Designing a minibinder against a Rieske protein

The target was a Rieske (2Fe-2S) protein from Fluviicola sp., or possibly one domain of it. The site lay in its loops, where acidic, polar and hydrophobic side chains sat close together.

Target sequence: MDLDRRAFIRKSCLACASIAGIGVLSTLVQSCSPLVSLKVTPEQGFLNVPLSHFTETNKLVLLKNYEALDFDIAVVQLAGNQYKAFQMQCTHVANNPLVATKNGFFCNTHGSAFGFDGQVTNSPAKRPLKEYQLEITSEIIKVKL

The starting design, a helical minibinder of 80 residues: SIEALIRRVEREAAERARGFEHIPQMIRIFLRRIRRKLAAGPSEEERRRMREKLLELLEMLKTLRENPQEFAERLNRIMQ

Predicted structure:
């Protein structure tokens, strides 16, 4: 019997709105990738994320806990099966959450943007996103809080 | 009471911030911080300041949709 501790998966489509561009190329790629969000509970200073959430079509998982986290944590799979975890807080002005986009992360307050590697891609932010340390096993990523 | 004001902010935000993604998160962070301060046994002066901030946020919500950027900037200031 499964317990109520299973993570909630929230799907959203970030890429579909741009289909109206070039008609010839639209038959090649225009698919929506759902945004995966997990409700997580810290255990002894770590958030545990099953590696199975990362697939050929999903390279980003948002970790959520309204009670334990002020800001979501984005866990991204980069090239070479490298993983990084970022705080979804803008580095321009504190207390501004980020939203995920097809190209990275965006702050709606002043338009700062960041790539999936956490680096600034649009001002006024000047510093990369806060990064969390990871411990990776064969099946789980542990995000150190 | 401060808890009654928090619940009123939650109700108003659920209606007036519908359709925004980042603004409900900012409000939740603010309210969580107020609840933590309330649990820590604040002085009467601290309680008065908390009440003033909650009342200001209620007023700000009335015009959120007219200028969401100004709302976010004002909320950042009261979160200081």
């Amino acid at each position: 019997m499964d317990l109520d501790r299973r993570a909630f998966i929230r799907k959203s489509c970030l890429a579909c709105a741009s289909i109206a561009g070039i008609g010839v190329l639209s038959t090649l790629v225009q698919s929506c990738s759902p945004l995966v969000s997990l409700k997580v509970t810290p255990e002894q200073g770590f958030l545990n994320v099953p590696l199975s959430h990362f697939t050929e079509t999903n390279k980003l998982v948002l970790l959520k806990n309204y009670e334990a986290l002020d800001f979501d944590i984005a866990v991204v799979q980069l090239a070479g099966n490298q993983y990084k975890a970022f705080q979804m807080q803008c580095t321009h002005v504190a207390n501004n959450p980020l939203v995920a986009t097809k190209n990275g992360f965006f702050c709606n307050t002043h338009g700062s943007a960041f790539g999936f590697d956490g680096q600034v891609t649009n001002s006024p932010a000047k510093r990369p996103l806060k990064e969390y340390q990871l411990e990776i096993t064969s099946e789980i990523i542990k995000v150190k809080l | 009471s401060i808890e009654a004001l928090i619940r009123r902010v939650e109700r108003e935000a659920a209606e007036r911030a519908r359709g925004f993604e980042h603004i409900p998160q900012m409000i939740r962070i603010f309210l969580r911080r107020i609840r933590r301060k309330l649990a820590a046994g604040p002085s009467e002066e601290e309680r008065r300041r908390m009440r003033e901030k909650l009342l200001e946020l209620l007023e700000m919500l009335k015009t959120l949709r007219e200028n969401p950027q100004e709302f976010a900037e004002r909320l950042n200031r009261i979160m200081q």

The site comprised three stretches of the target: Y66 to D72, most of V93 to V99, and N108 to H110. The binder faced them with helices 2 and 4. All structures and binding outcomes described here were computed, not measured. Every substitution was in the binder, and each mutant was made from and compared with the parent, meaning the best design up to that point.

Mutant 1 changed H to Q at position 22, Q to I at position 25 and M to I at position 26 in helix 2, and N to V at position 76 in helix 4. H22 had rested against target N108, Q25 and M26 had met target P97, and N76 had hydrogen-bonded to target N96. The mutant was predicted to bind far worse and could not be placed reliably. Three new beta-branched side chains may have strained the helices, and valine could not supply the hydrogen bond.

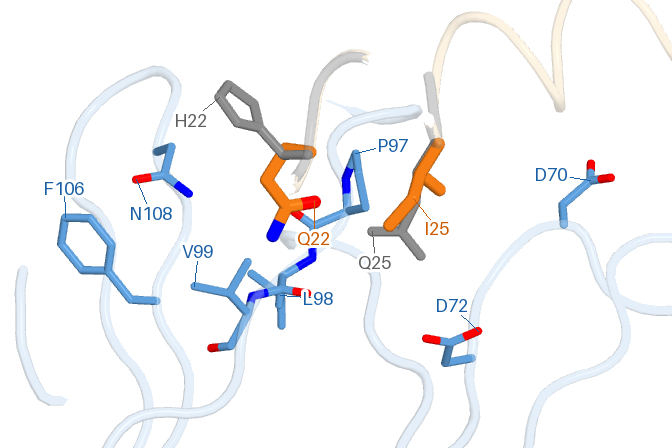
H to Q at position 22 and Q to I at position 25 on the parent's pose near target P97 and N108, with old side chains gray, new ones orange and target residues blue. The close-ups each come from a single predicted structure, whose polar contacts are dashed; the text follows the consensus of the predictions, so the two can differ.

Mutant 2 changed R to Y at position 32 and R to N at position 33, in helix 2. Both arginines had formed salt bridges with target D70, while R32 hydrogen-bonded to the target's E67 backbone and R33 to its N95. The modelled interaction got much weaker, leaving no dependable pose. Removing two positive charges from beside an acidic loop was the likely cause.

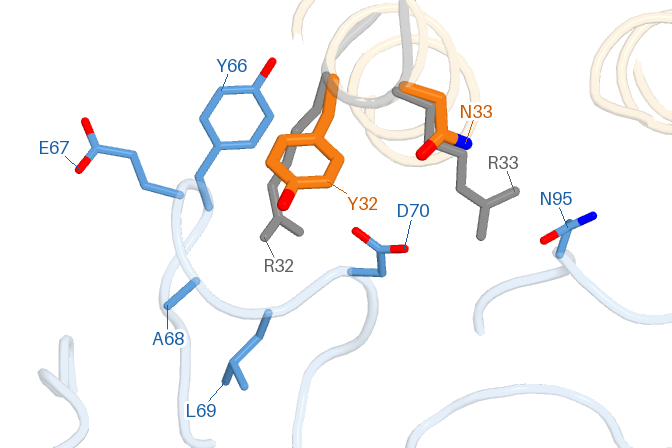
R to Y at position 32 and R to N at position 33, overlaid on the parent's pose near target E67, D70 and N95.

Mutant 3 altered helix 4, with N to D at position 76 and M to R at position 79. N76 had bonded to target N96, and M79 had lain against target N95. This pair was predicted to be highly damaging. With the binder's placement uncertain, neither new charge could be singled out as the reason.

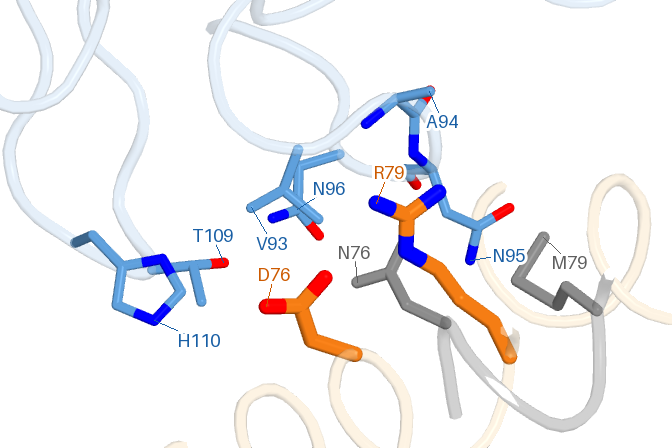
N to D at position 76 and M to R at position 79, beside target N95 and N96.

Mutant 4 combined M to Q at position 26, in helix 2, with E to R at position 73, in helix 4. M26 had touched target P97, and E73 had hydrogen-bonded to target H110. It underperformed badly in silico, and no trustworthy complex emerged. Glutamine may have covered the nonpolar proline ring poorly, and arginine could not accept a hydrogen bond from histidine.

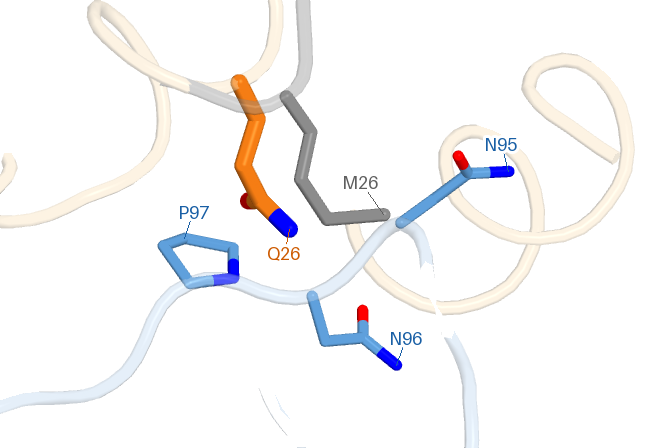
M to Q at position 26, near target N95, N96 and P97.

Mutant 5 changed H to S at position 22 and T to E at position 63. H22 had leaned on target N108, whereas T63, in helix 3, had no lasting contact. The pair was predicted to boost binding, and this mutant became the parent. In a shifted pose, S22 hydrogen-bonded to target N108 and binder Q25 to the backbone of target D70. E63 found no steady partner, so the serine seemed the likelier contributor, though it was not tested alone.

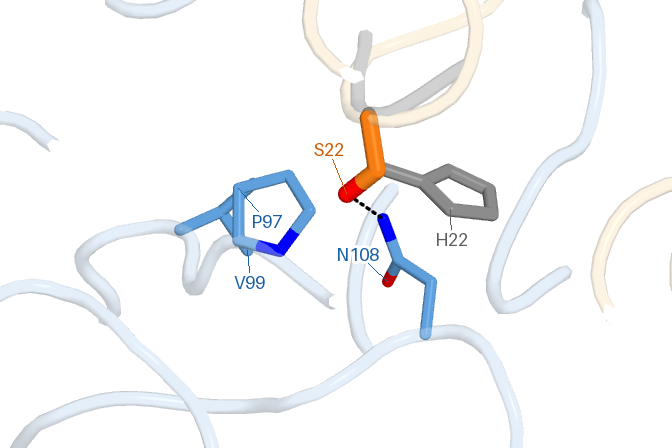
H to S at position 22 near target P97, V99 and N108, with the old binder overlaid on the new pose.

Mutant 6 changed F to Y at position 20, in a loop, and, in helix 2, I to L at position 23, I to L at position 29 and R to E at position 33. F20 and I23 had no regular contacts, I29 had sat against target D70 and F71, and R33 had bonded to target D70 and N95. It was predicted to bind worse. Y20 grazed target R10, L23 stayed unengaged and L29 kept both partners, but E33 lost the arginine's bonds. Turning a salt bridge into a pair of like charges probably contributed.

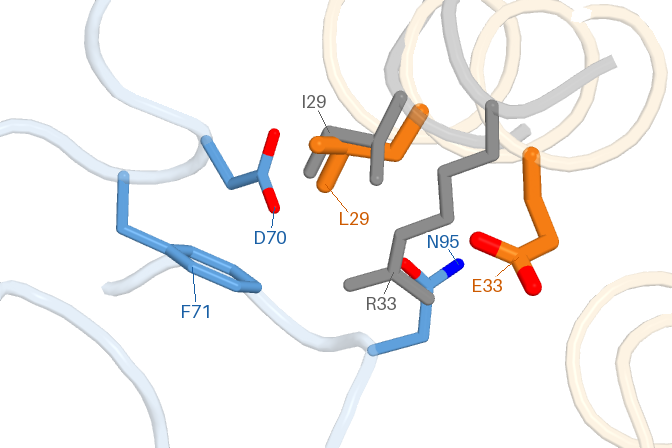
I to L at position 29 and R to E at position 33, with target D70, F71 and N95.

Mutant 7 carried P to I at position 68 and N to I at position 76, both in helix 4. P68 had no stable contact, while N76 had touched target V93 and bonded to target N96. These substitutions were predicted to diminish binding sharply, and the pose was unresolved. A branched side chain unable to hydrogen-bond may have been a poor match for the target's asparagines.

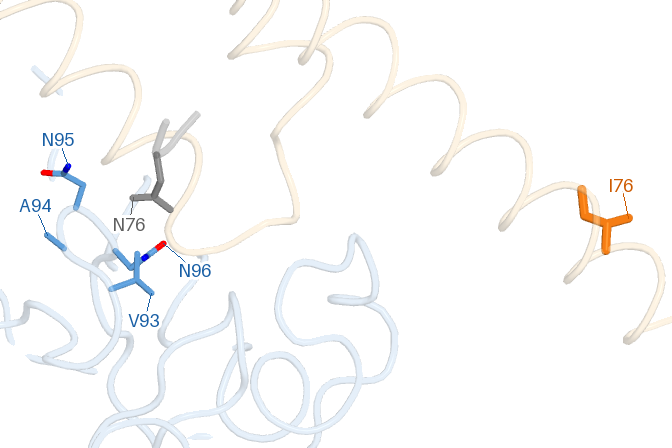
N to I at position 76, overlaid on the parent's pose near target V93, N95 and N96.

Mutant 8 changed M to T at position 26, R to L at position 28, I to K at position 29 and R to T at position 32. Between them, these helix 2 residues had touched target P97, Y66, D70 and F71. The mutant underperformed by a wide margin in silico, with no credible pose. Disturbing the nonpolar contacts while removing a salt bridge to D70 offered a plausible explanation.

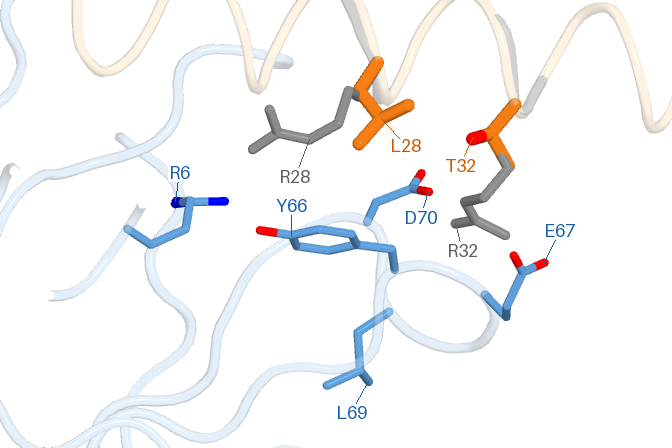
R to T at position 32 and R to L at position 28, set on the parent's pose near target Y66, E67 and D70.

Mutant 9 changed E to M at position 21 and P to V at position 68. E21, in helix 2, had rested on target V99, and P68 had no consistent partner. The modelled interaction got weaker. M21 reached target V99 and N108, and the pose moved. Binder S22, Q69 and N76 gained contacts with target P97, T109 and N95, respectively, but S22 lost its hydrogen bond to N108. That loss may have outweighed the gains.

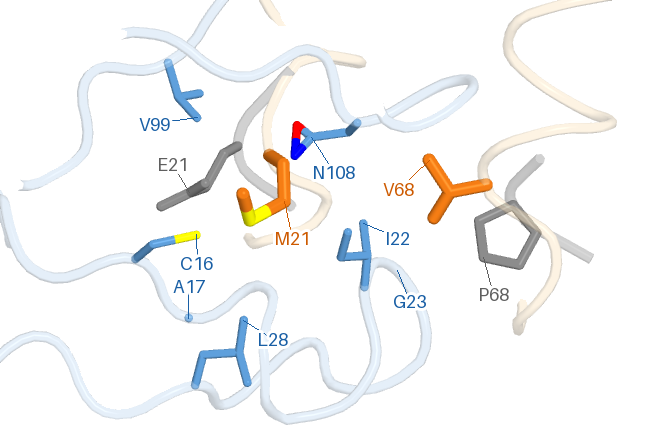
E to M at position 21 and P to V at position 68, with target residues including V99 and N108.

Mutant 10 paired E to Q at position 21 with I to Y at position 23. Of the old residues, only E21 had a steady contact, with target V99. The pair was predicted to be damaging. The binder shifted, Q21 kept V99 and formed backbone hydrogen bonds with target D4, and Y23 also met D4. These added contacts did not explain the decline.

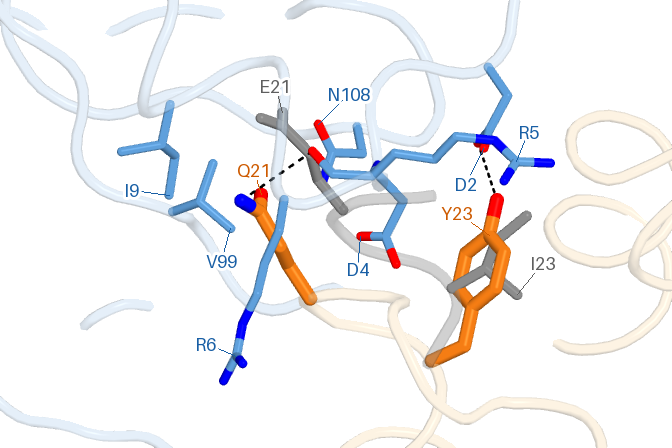
E to Q at position 21 and I to Y at position 23, near target D4 and V99.

Mutant 11 changed Q to R at position 69 and E to D at position 73, in helix 4. Q69 had brushed target T109 and H110, and E73 had hydrogen-bonded to H110. It outperformed the parent in silico and replaced it. Both positions kept their contacts, but the pose adjusted: S22 met target P97, N76 bonded to the backbone and side chain of target N95, and R32 gave up a bond to the backbone of target Y66. Perhaps the shorter acid drew helix 4 closer, although its effect was not separated from the arginine's.

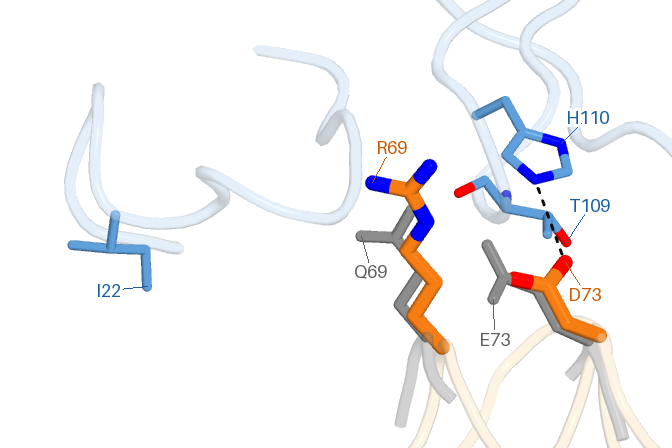
Q to R at position 69 and E to D at position 73, beside target T109 and H110.

Mutant 12 introduced N to D at position 67 and N to D at position 76. N67, in a loop, had no persistent contact, while N76 had touched target V93 and bonded to target N95 and N96. The mutant was predicted to bind much worse. D67 remained unengaged, and D76 held V93 and N95 but lost the bond to N96. So small a change in contacts did not by itself account for so large a drop.

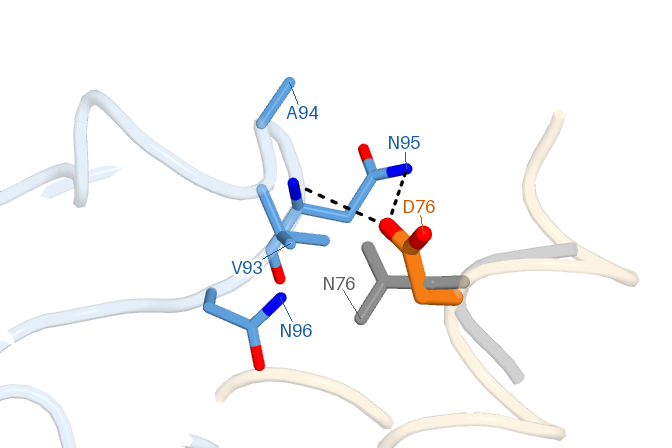
N to D at position 76, with target V93, N95 and N96.

Mutant 13 changed Q to V at position 25, R to N at position 32, N to Q at position 76 and M to S at position 79. On the target, Q25 had engaged D70 and P97; R32, E67, A68 and D70; N76, V93, N95 and N96; and M79, N95. The set was predicted to be severely damaging and gave no reliable placement. Disrupting contacts on both helices, including a salt bridge, was probably too much at once.

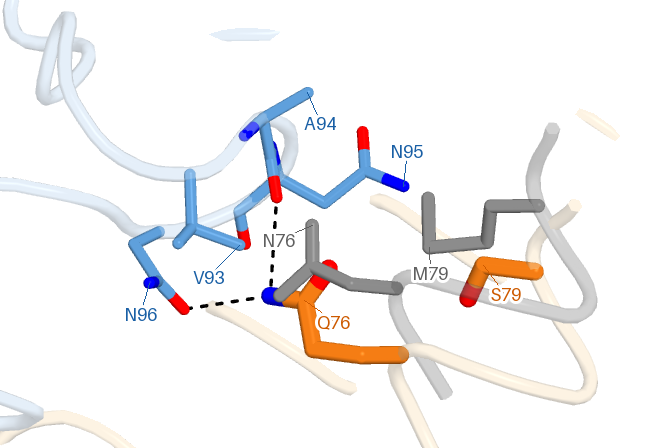
N to Q at position 76 and M to S at position 79, near target V93, N95 and N96.

Mutant 14 carried S to F at position 22 and R to W at position 28. S22 had touched target P97 and bonded to target N108, and R28 had lain against target Y66. The modelled interaction got far weaker, and the pose was uncertain. Phenylalanine's lack of a hydrogen-bonding group, or the loss of a positive charge near the acidic loop, could have mattered.

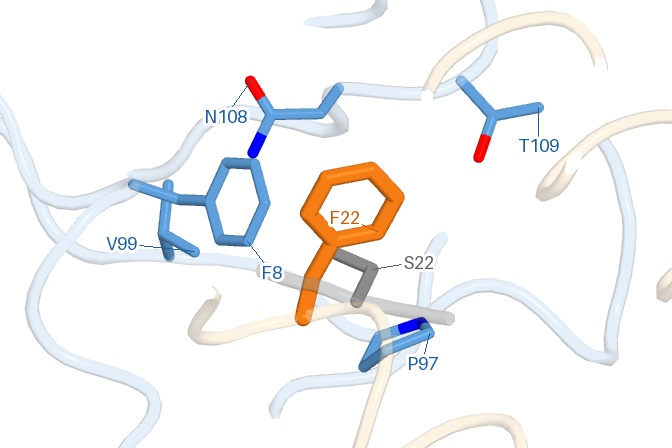
S to F at position 22, near target P97, N108 and T109.

Mutant 15 changed S to W at position 22 and R to L at position 36 in helix 2, and E to A at position 70 and N to D at position 76 in helix 4. S22 had engaged target P97 and N108, R36 had only skimmed target D70, E70 had no firm contact, and N76 had met target V93, N95 and N96. It was predicted to bind better and became the parent. W22 lay against N108 and hydrogen-bonded to target T109, while L36 and A70 made no lasting contacts. D76 again kept V93 and N95 but not N96, and binder Q25 lost its bond to the D70 backbone. Tryptophan, offering both a broad ring and an NH donor, may have paid for these losses. Aspartate at position 76, also present in mutants 3 and 12, was evidently acceptable in this combination.

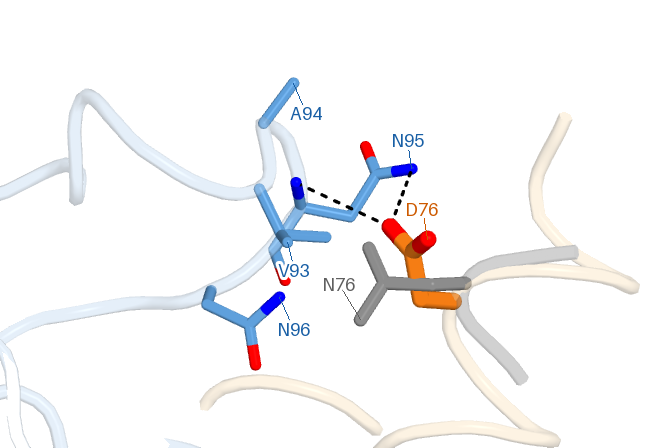
N to D at position 76, beside target V93, N95 and N96.

Mutant 16 changed E to G at position 45 and R to I at position 51, two helix 3 residues without steady target contacts. The pair was predicted to be tolerated, with binding about unchanged, and the parent was kept. Neither new residue engaged the target, which probably explained the indifference.

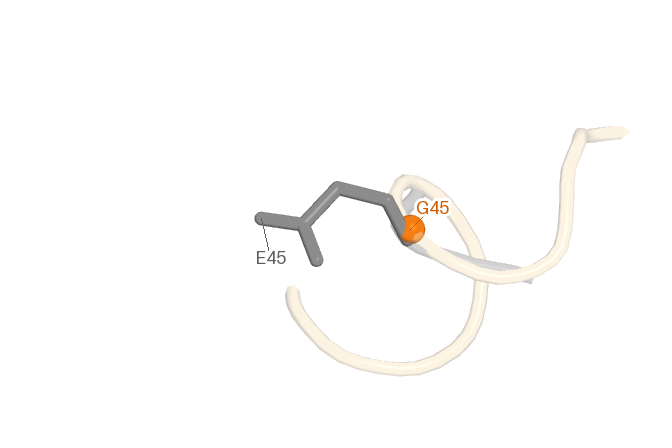
E to G at position 45, with no target residue near enough to be drawn.

The best design was mutant 15, which was predicted to bind far better than the start and had a confidently modelled interface. It had accumulated W22, L36, E63, R69, A70, D73 and D76.

Final sequence: SIEALIRRVEREAAERARGFEWIPQMIRIFLRRIRLKLAAGPSEEERRRMREKLLELLEMLKELRENPRAFADRLDRIMQ

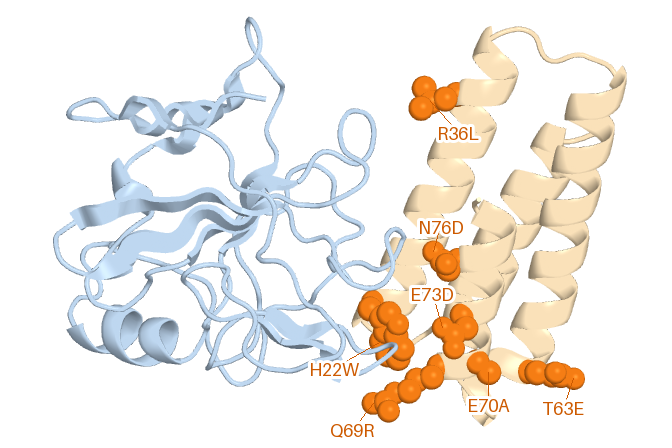
The final complex, with the target pale blue, the binder pale orange and side chains that differ from the start as orange spheres.

On helix 2, the predictions favored arginines at positions 32 and 33 to pair with target D70, supported by R28 against target Y66, nonpolar I29 against target F71, and Q25 and M26 over target P97. Position 22 fared best with a side chain that hydrogen-bonded to target N108 or T109, whether serine or tryptophan, and position 21 with glutamate beside target V99. On helix 4, they favored R69 at target N108 and T109, a short acid at position 73 for target H110, and a short hydrogen-bonding residue at position 76 beside M79, both meeting target N95.

The predictions argued against removing the salt bridges to target D70, reversing the charge at binder position 33 or 73, and placing branched hydrophobic residues at position 76. Because substitutions always came in groups, each of these preferences remained an inference.